Designing a minibinder for a helix-turn-helix protein

The target is a helix-turn-helix protein from Betaproteobacteria.

Target sequence: MTKQLPPVTDPSFRSALKAARENMRFSYRELARRAGIHAVMPSRYENADSADATLPSFATWEKLNAALFPTDAEAAESMTSPDEVRLKDASVEEIVAELKRRGAESVAINW

Starting binder sequence: SYGIPPDLLYHAVRFYLEKAKGDPEIAFFALKKAFPKIKDRDIRALVNAKSSKELKRLVRRILN

Structure prediction before any mutation:
């Protein structure tokens, strides 16, 4: 079952956005990074009293939901951080080896 | 009138038309649920607006 933010017309939208972000322990910058939106926008969506306050488009609202309520598979994928992705990229050549696979791991590998 | 900020109604029409992929019937029912006090004929006019200019004019008329 997928949870999501209320629609932007709901009076609770801004507080729900804040609560969802804080539940994930994301800063404004981290939420923006994960949603693929400009770093200044989350604070503008959350803070009704600022001169720059605004509401997201539907497309942005979907991006916020994806960042704040990932599926279990998406959550696991984000745990495989860029560093881990980099480690798996050996799929290119080197692989020499692959090295025979084995031990490649502590290898020392990349020390 | 209704207590709705004009900017909110304008944004809501665009939001729900985008969600409805431009289908005014789908957007109509979403807006009717979000703003039950707005008359059906006014919501019809909003979702069938042909331009941003017309939409802004309609929002001002409806909320005045």
């Amino acid at each position: 079952m997928t949870k999501q933010l209320p629609p932007v017309t709901d009076p609770s939208f801004r507080s729900a956005l804040k609560a969802a972000r804080e539940n994930m322990r994301f800063s404004y910058r981290e939420l923006a990074r994960r949603a693929g939106i400009h770093a200044v926008m989350p604070s503008r969506y959350e803070n009704a009293d600022s001169a720059d306050a605004t509401l997201p488009s539907f497309a942005t609202w979907e991006k916020l939901n994806a960042a704040l309520f990932p599926t279990d598979a998406e959550a696991a994928e984000s745990m495989t951080s860029p560093d881990e992705v980099r480690l798996k990229d050996a799929s290119v050549e080197e692989i020499v080896a692959e090295l025979k696979r084995r031990g490649a791991e502590s290898v020392a590998i990349n020390w | 009138s209704y207590g709705i900020p004009p900017d909110l109604l304008y944004h809501a029409v665009r939001f729900y038309l985008e969600k409805a992929k431009g289908d005014p019937e789908i957007a109509f029912f979403a807006l009717k649920k979000a703003f039950p006090k707005i008359k059906d004929r006014d919501i019809r006019a909003l979702v069938n607006a042909k331009s941003s200019k017309e939409l802004k004019r309609l929002v001002r008329r409806i909320l005045n």

Every structure and binding outcome described here is predicted by computation, and none has been measured.

Problem: His11, in the binder's first helix, rests against the target's Leu55 and hydrogen-bonds to the backbone of target Pro56. What happens with alanine in place of His11?

Solution: The variant ranks about level with the start, which remains the parent sequence. The binder shifts and loses the hydrogen bond, but Ala11 still meets target Leu55, so that bond appears dispensable.

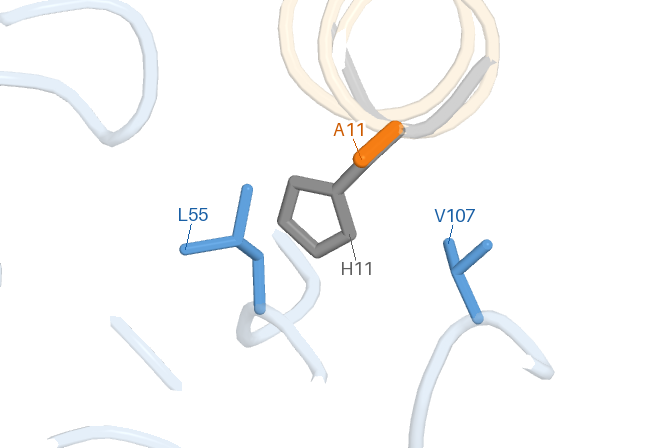
Alanine (orange) in place of the binder's His11 (gray), with the old binder laid onto the new pose and target Leu55 and Val107 in blue. Here and below, any dashes link polar atoms that lie close in one sampled model; the text counts only contacts that most of the models share.

Problem: The binder's Tyr16, in the first helix, hydrogen-bonds to target Thr9, which the binder's loop residue Phe35 also touches. How does a variant fare with asparagine in place of Tyr16 and alanine in place of Phe35?

Solution: It ranks far lower, and the model finds no reliable placement for it. Removing both rings probably strips away the surface that cradles target Thr9, though their shares cannot be separated here.

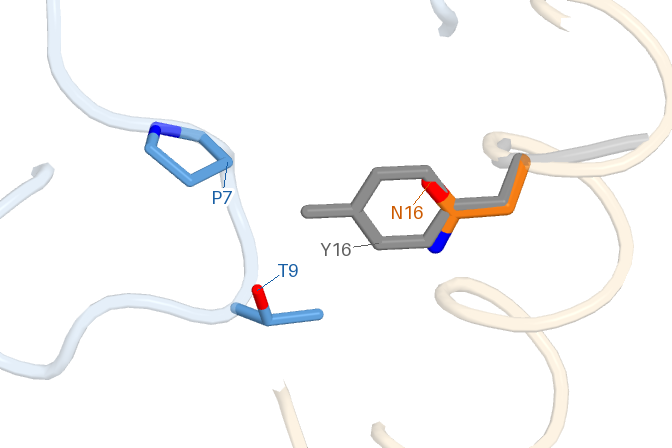
Asparagine in place of Tyr16, overlaid on the parent pose beside target Pro7 and Thr9.

Problem: Further along the first helix, Glu18 hydrogen-bonds to the backbone of target Phe58 and Ala59, and both it and Lys19 lean on that phenylalanine. What about serine in place of Glu18 and arginine in place of Lys19?

Solution: The ranking hardly moves, and the parent sequence stays. Ser18 loses the hydrogen bonds and only grazes target Phe58, while Arg19 lies against it. Arginine's long side chain may make up for some of the loss.

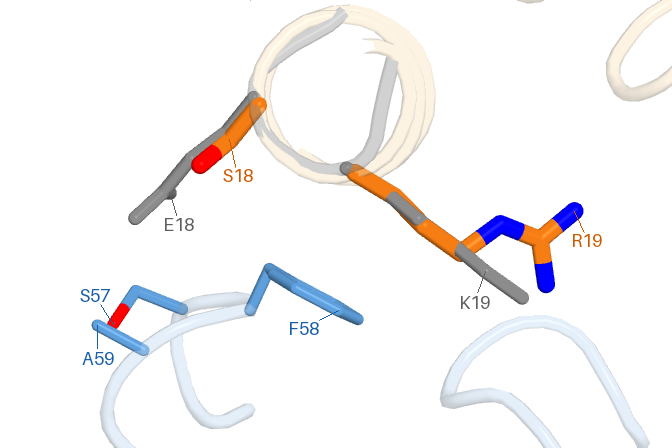
Serine in place of Glu18 and arginine in place of Lys19, near target Ser57, Phe58 and Ala59.

Problem: The binder's Ala12, in the first helix, just brushes target Thr9. What does leucine in place of Ala12 do?

Solution: By the model, this variant is far less likely to bind, and no convincing complex forms. Leucine probably needs more room than this spot offers.

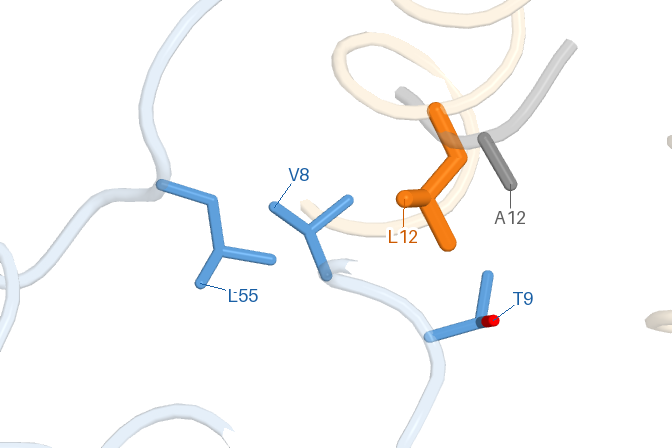
Leucine in place of Ala12, with target Val8, Thr9 and Leu55.

Problem: The binder's Tyr16 hydrogen-bonds to target Thr9, and Lys19 lies along target Phe58. What follows from serine in place of Tyr16 and isoleucine in place of Lys19?

Solution: The modelled interface deteriorates sharply, leaving the binder's position uncertain. Serine is probably too short to stand in for tyrosine, although the branched isoleucine may contribute.

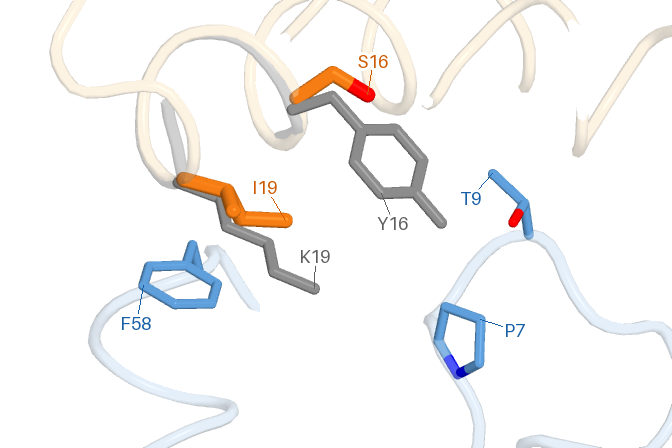
Serine in place of Tyr16 and isoleucine in place of Lys19, overlaid on the parent pose near target Pro7, Thr9 and Phe58.

Problem: The binder's His11 meets target Leu55 and Pro56, while Phe15, a helical turn away, nestles among target Val8, Ser57, Phe58 and Trp61. What happens with tryptophan in place of His11 and leucine in place of Phe15?

Solution: The variant ranks far lower and has no dependable pose. Tryptophan may crowd its site, leucine may underfill the space the phenyl ring occupied, or both.

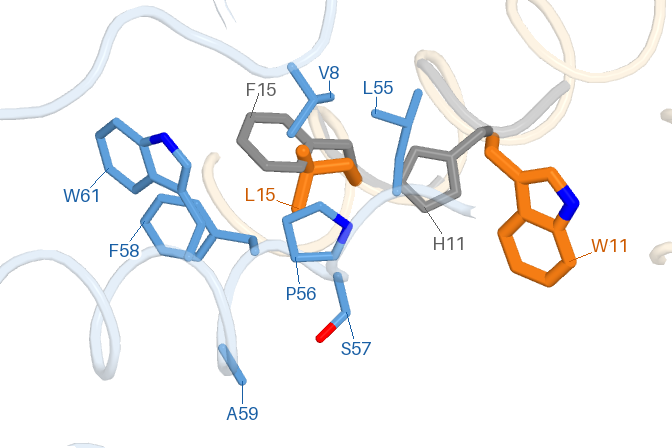
Tryptophan in place of His11 and leucine in place of Phe15, overlaid on the parent pose near target Val8, Leu55, Phe58 and Trp61.

Problem: Take the same binder residues, with the same contacts. How about serine in place of His11 and tyrosine in place of Phe15?

Solution: This variant ranks lower. Tyr15 keeps the ring's partners and adds target Pro7, but Ser11 scarcely reaches target Leu55, the binder shifts, and its Glu18 loses the hydrogen bond to target Ala59. The shift may explain the decline, which cannot be assigned to either mutation alone.

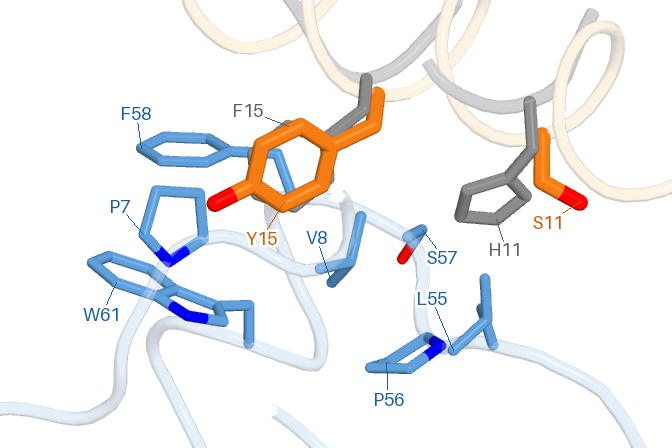
Serine in place of His11 and tyrosine in place of Phe15, near target Pro7, Leu55, Phe58 and Trp61.

Problem: What does serine in place of Tyr16, the hydrogen-bond partner of target Thr9, do on its own?

Solution: The modelled interface deteriorates greatly. Ser16 hardly reaches the threonine, and the binder moves, so that Phe35 also leaves it and Glu18 loses its bonds to the target backbone. The tyrosine seems to hold the wider interface in register.

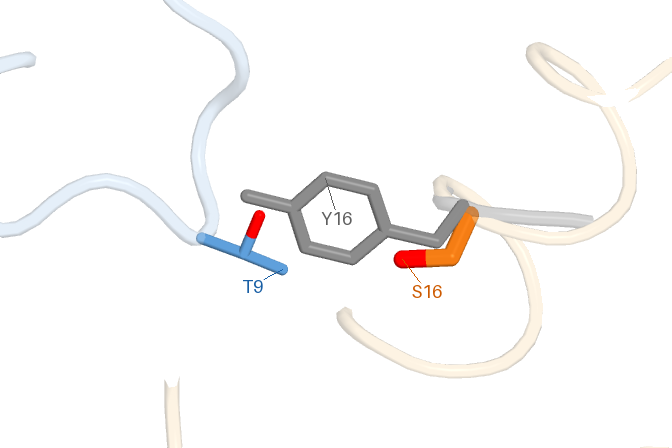
Serine in place of Tyr16 beside target Thr9, with the old binder laid onto the new pose.

Problem: Pro24, in the binder's second helix, and Ser52, in its fourth, make no lasting contact with the target. What comes of lysine in place of each?

Solution: The variant ranks higher and becomes the parent sequence. Neither lysine settles against the target, but the binder's His11 now hydrogen-bonds to target Thr54. Direct contacts of the lysines do not explain the gain; an effect on the binder's fold or charge is possible, from either mutation or both.

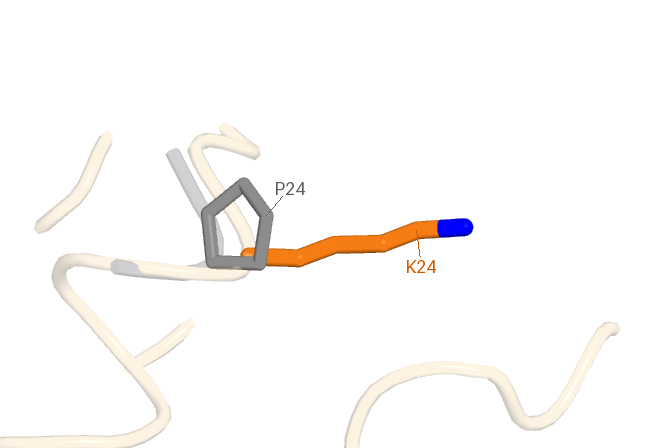
Lysine in place of the binder's Pro24, with no target residue near enough to draw.

Problem: In this new parent sequence, Ala12 skims target Thr9 and Lys19 rests on target Phe58. What happens with leucine in place of Ala12 and isoleucine in place of Lys19?

Solution: The variant falls far below its parent and cannot be placed with confidence. Leucine alone did the same earlier, so crowding at position 12 may be explanation enough.

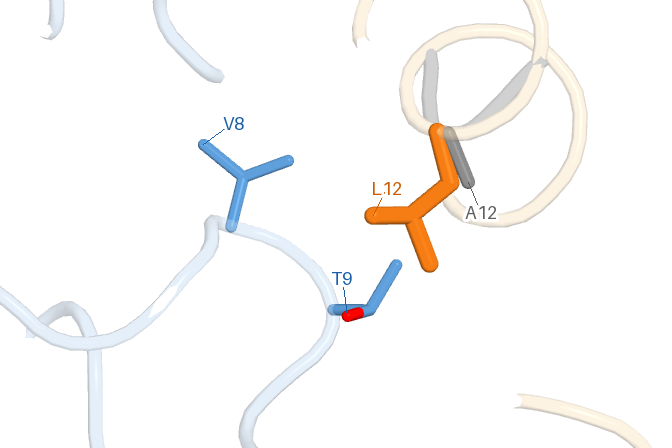
Leucine in place of Ala12, overlaid on the parent pose near target Val8 and Thr9.

Problem: The binder's Tyr16 still hydrogen-bonds to target Thr9. With Lys24 and Lys52 present, how does serine in place of Tyr16 fare?

Solution: Binding is again far less likely, by the model. Ser16 keeps no consistent contact with the target, suggesting that a hydroxyl is of little use without the ring that carries it across the gap.

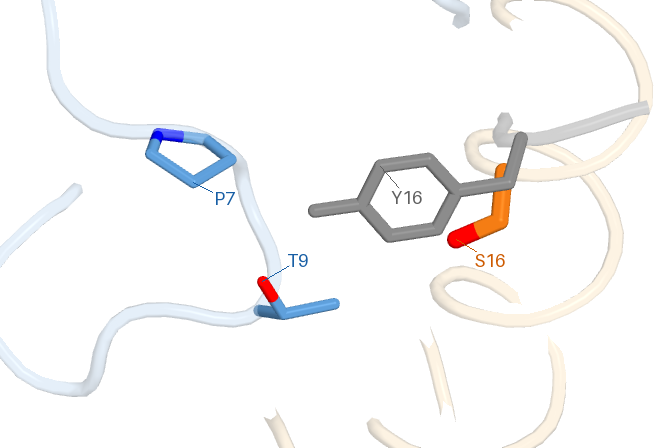
Serine in place of Tyr16, with target Pro7 and Thr9.

Problem: The binder's Ala12 lightly touches target Thr9, while Glu18 sits against target Phe58 and Ala59 and bonds to their backbone. What about tyrosine in place of both Ala12 and Glu18?

Solution: The ranking drops steeply, and no trustworthy pose emerges. Bulk at position 12 is a likely cause, given the leucine result, but Tyr18 may add to it.

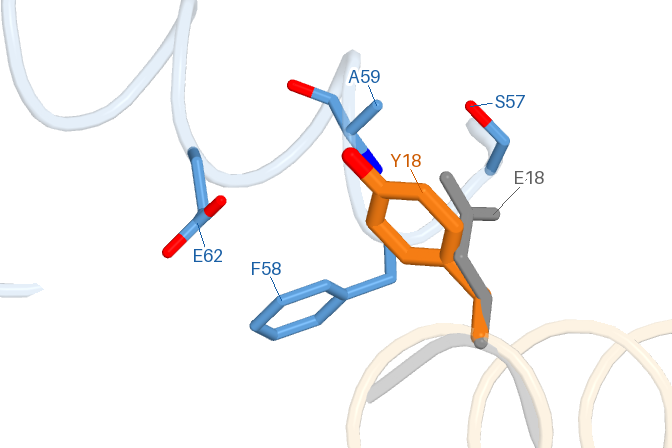
Tyrosine in place of Glu18, overlaid on the parent pose near target Ser57, Phe58, Ala59 and Glu62.

Problem: The binder's Phe15 now contacts target Pro7, Val8, Ser57, Phe58 and Trp61, and Phe35 touches target Thr9. What results from tyrosine in place of Phe15 and leucine in place of Phe35?

Solution: The variant ranks about the same, and neither mutation is carried forward. Tyr15 keeps the same neighbours, while Leu35 loses regular contact with the target. Either ring apparently suits position 15, and the Phe35 contact seems expendable here.

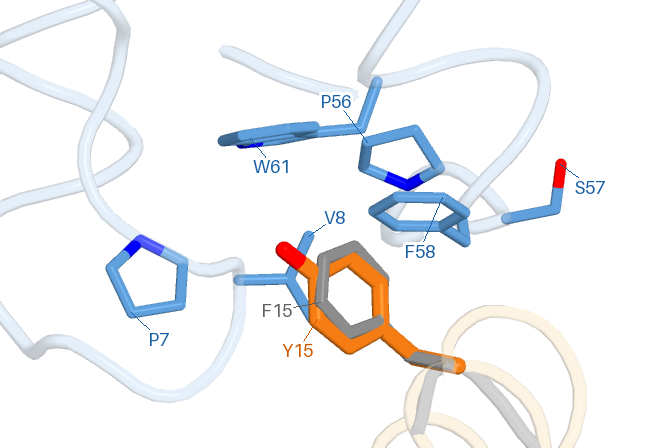
Tyrosine in place of Phe15, among target Pro7, Val8, Ser57, Phe58 and Trp61.

Problem: The binder's Glu18 bonds to the backbone of target Phe58 and Ala59, and Phe35 borders target Thr9. What happens with valine in place of Glu18 and serine in place of Phe35?

Solution: The modelled interface deteriorates severely, with no clear docking position. Valine's side chain cannot hydrogen-bond and is poorly suited to helices, while serine offers little packing surface. Each position has tolerated another change, so these particular residues or their combination may be responsible.

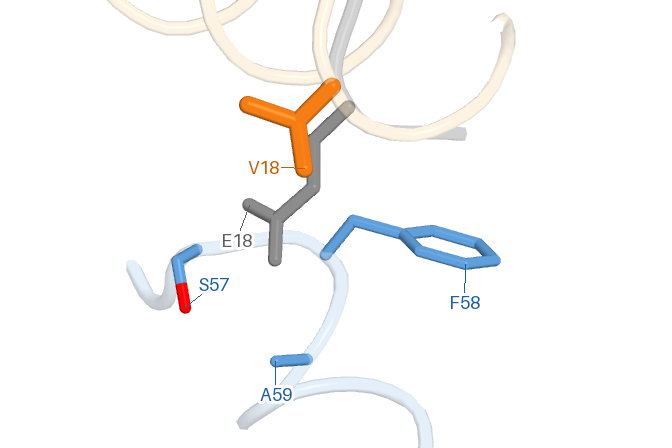
Valine in place of Glu18, with target Ser57, Phe58 and Ala59.

Problem: The binder's His11 hydrogen-bonds to target Thr54 and touches target Leu55, while Glu18 bonds to the target backbone. How does a variant rank with serine in place of His11 and asparagine in place of Glu18?

Solution: It ranks far lower, and its placement is unreliable. Both replacements are polar but shorter, so they may loosen two anchors along the helix at once.

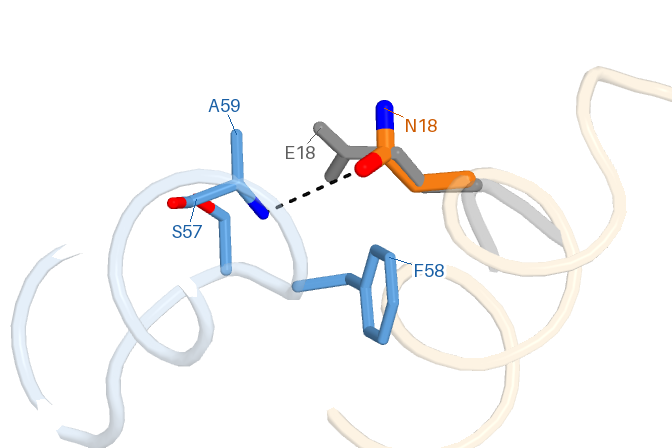
Asparagine in place of Glu18, with target Ser57, Phe58 and Ala59.

Problem: The binder's His11 meets target Thr54 and Leu55, and Phe15 fills the patch around target Phe58 and Trp61. What about leucine in place of His11 and glutamate in place of Phe15?

Solution: The model makes this variant far less likely to bind and gives it no settled pose. Burying a charge among mostly nonpolar residues is probably costly, though leucine also gives up histidine's hydrogen bonding.

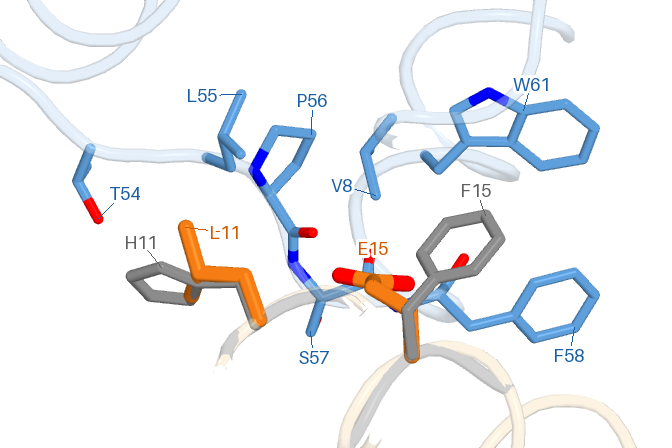
Leucine in place of His11 and glutamate in place of Phe15, overlaid on the parent pose near target Thr54, Leu55, Phe58 and Trp61.

Problem: The binder's Ala12 makes only glancing contact with target Thr9. What does glycine in place of Ala12 do?

Solution: The modelled interface improves, and this variant becomes the parent sequence. Gly12 touches the threonine just as lightly, so the contacts do not explain the gain. Losing the methyl group may ease a tight fit, which would agree with the results for larger residues here.

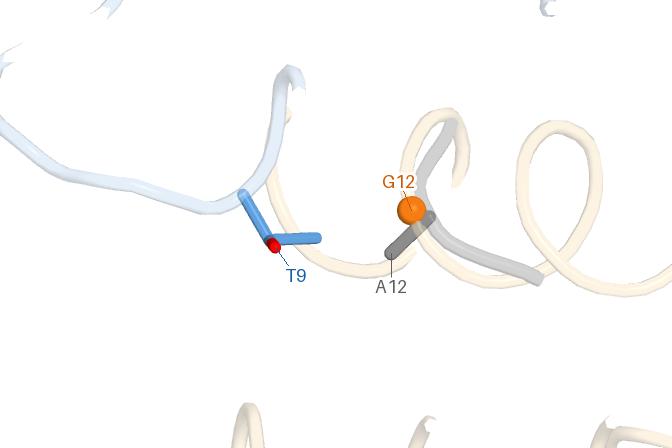
Glycine in place of Ala12, beside target Thr9.

Problem: Lys33, in the binder's second helix, has no persistent partner on the target. What follows from arginine in place of Lys33?

Solution: The ranking is essentially unchanged, and the parent sequence is kept. Arg33 finds no regular partner either, and it preserves the positive charge, which probably explains the lack of effect.

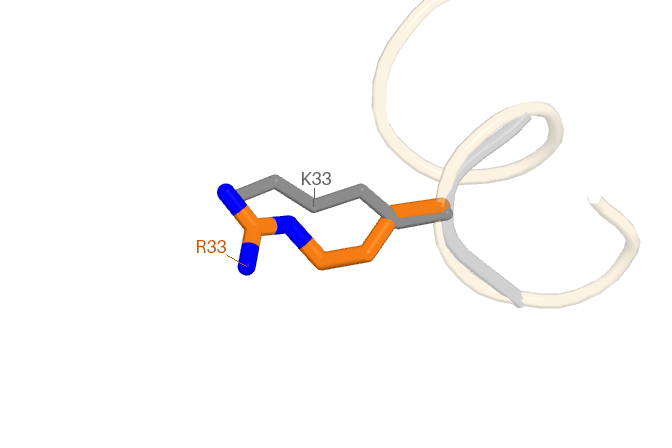
Arginine in place of the binder's Lys33, with no target residue near enough to draw.

Problem: The binder's Tyr16 and second-helix Ala34 both press against target Thr9, and the tyrosine hydrogen-bonds to it. What happens with phenylalanine in place of Tyr16 and methionine in place of Ala34?

Solution: The variant ranks lower. Both new residues touch target Thr9, and Phe16 also reaches target Pro7, but the hydrogen bond is gone. The missing hydroxyl is a plausible cause, although methionine's bulk cannot be excluded.

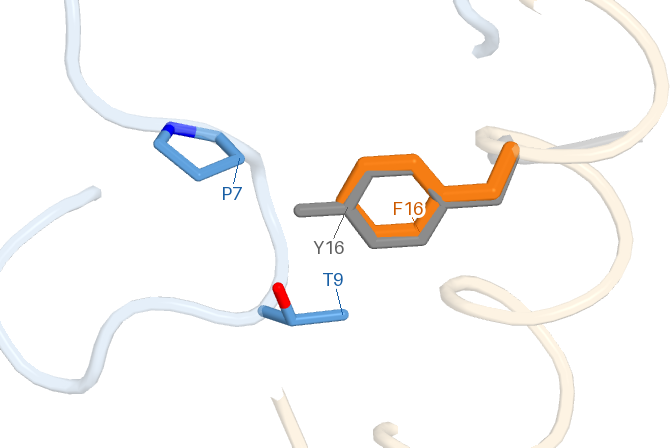
Phenylalanine in place of Tyr16, with target Pro7 and Thr9.

The best design overall carries glycine in place of Ala12 and lysine in place of both Pro24 and Ser52. It ranks far higher than the start, and its interface is predicted with confidence.

Final binder sequence: SYGIPPDLLYHGVRFYLEKAKGDKEIAFFALKKAFPKIKDRDIRALVNAKSKKELKRLVRRILN

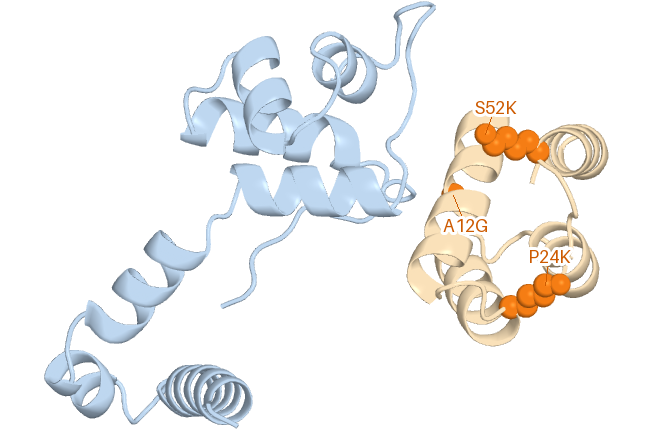
The whole final complex, with the target pale blue, the binder pale orange and the side chains that differ from the start as orange spheres.

The predictions favor a binder whose first helix lies across two stretches of the target, Pro7 to Thr9 and Thr54 to Trp61. At binder position 15 they favor an aromatic ring, phenylalanine or in some settings tyrosine, seated among target Pro7, Val8, Ser57, Phe58 and Trp61. At position 16 they favor tyrosine, which has both the reach and the hydroxyl to bond to target Thr9. The binder's Leu8, Ala34 and Phe35 gather around that same threonine, and nearby position 12 does best when very small, with glycine ahead of alanine.

On the flanks, the binder's His11 hydrogen-bonds to target Thr54, Glu18 bonds to the backbone of target Phe58 and Ala59, and a long side chain at position 19, lysine or arginine, covers target Phe58. These positions tolerate some substitutions, as does position 35. The lysines at positions 24 and 52 are favored as a pair, despite making no lasting contact with the target.

The predictions argue most directly against bulk at position 12 and a short side chain at position 16. On the less direct evidence of paired mutations, they also argue against a nonaromatic residue at position 15, and against giving up Glu18 together with His11 or Phe35.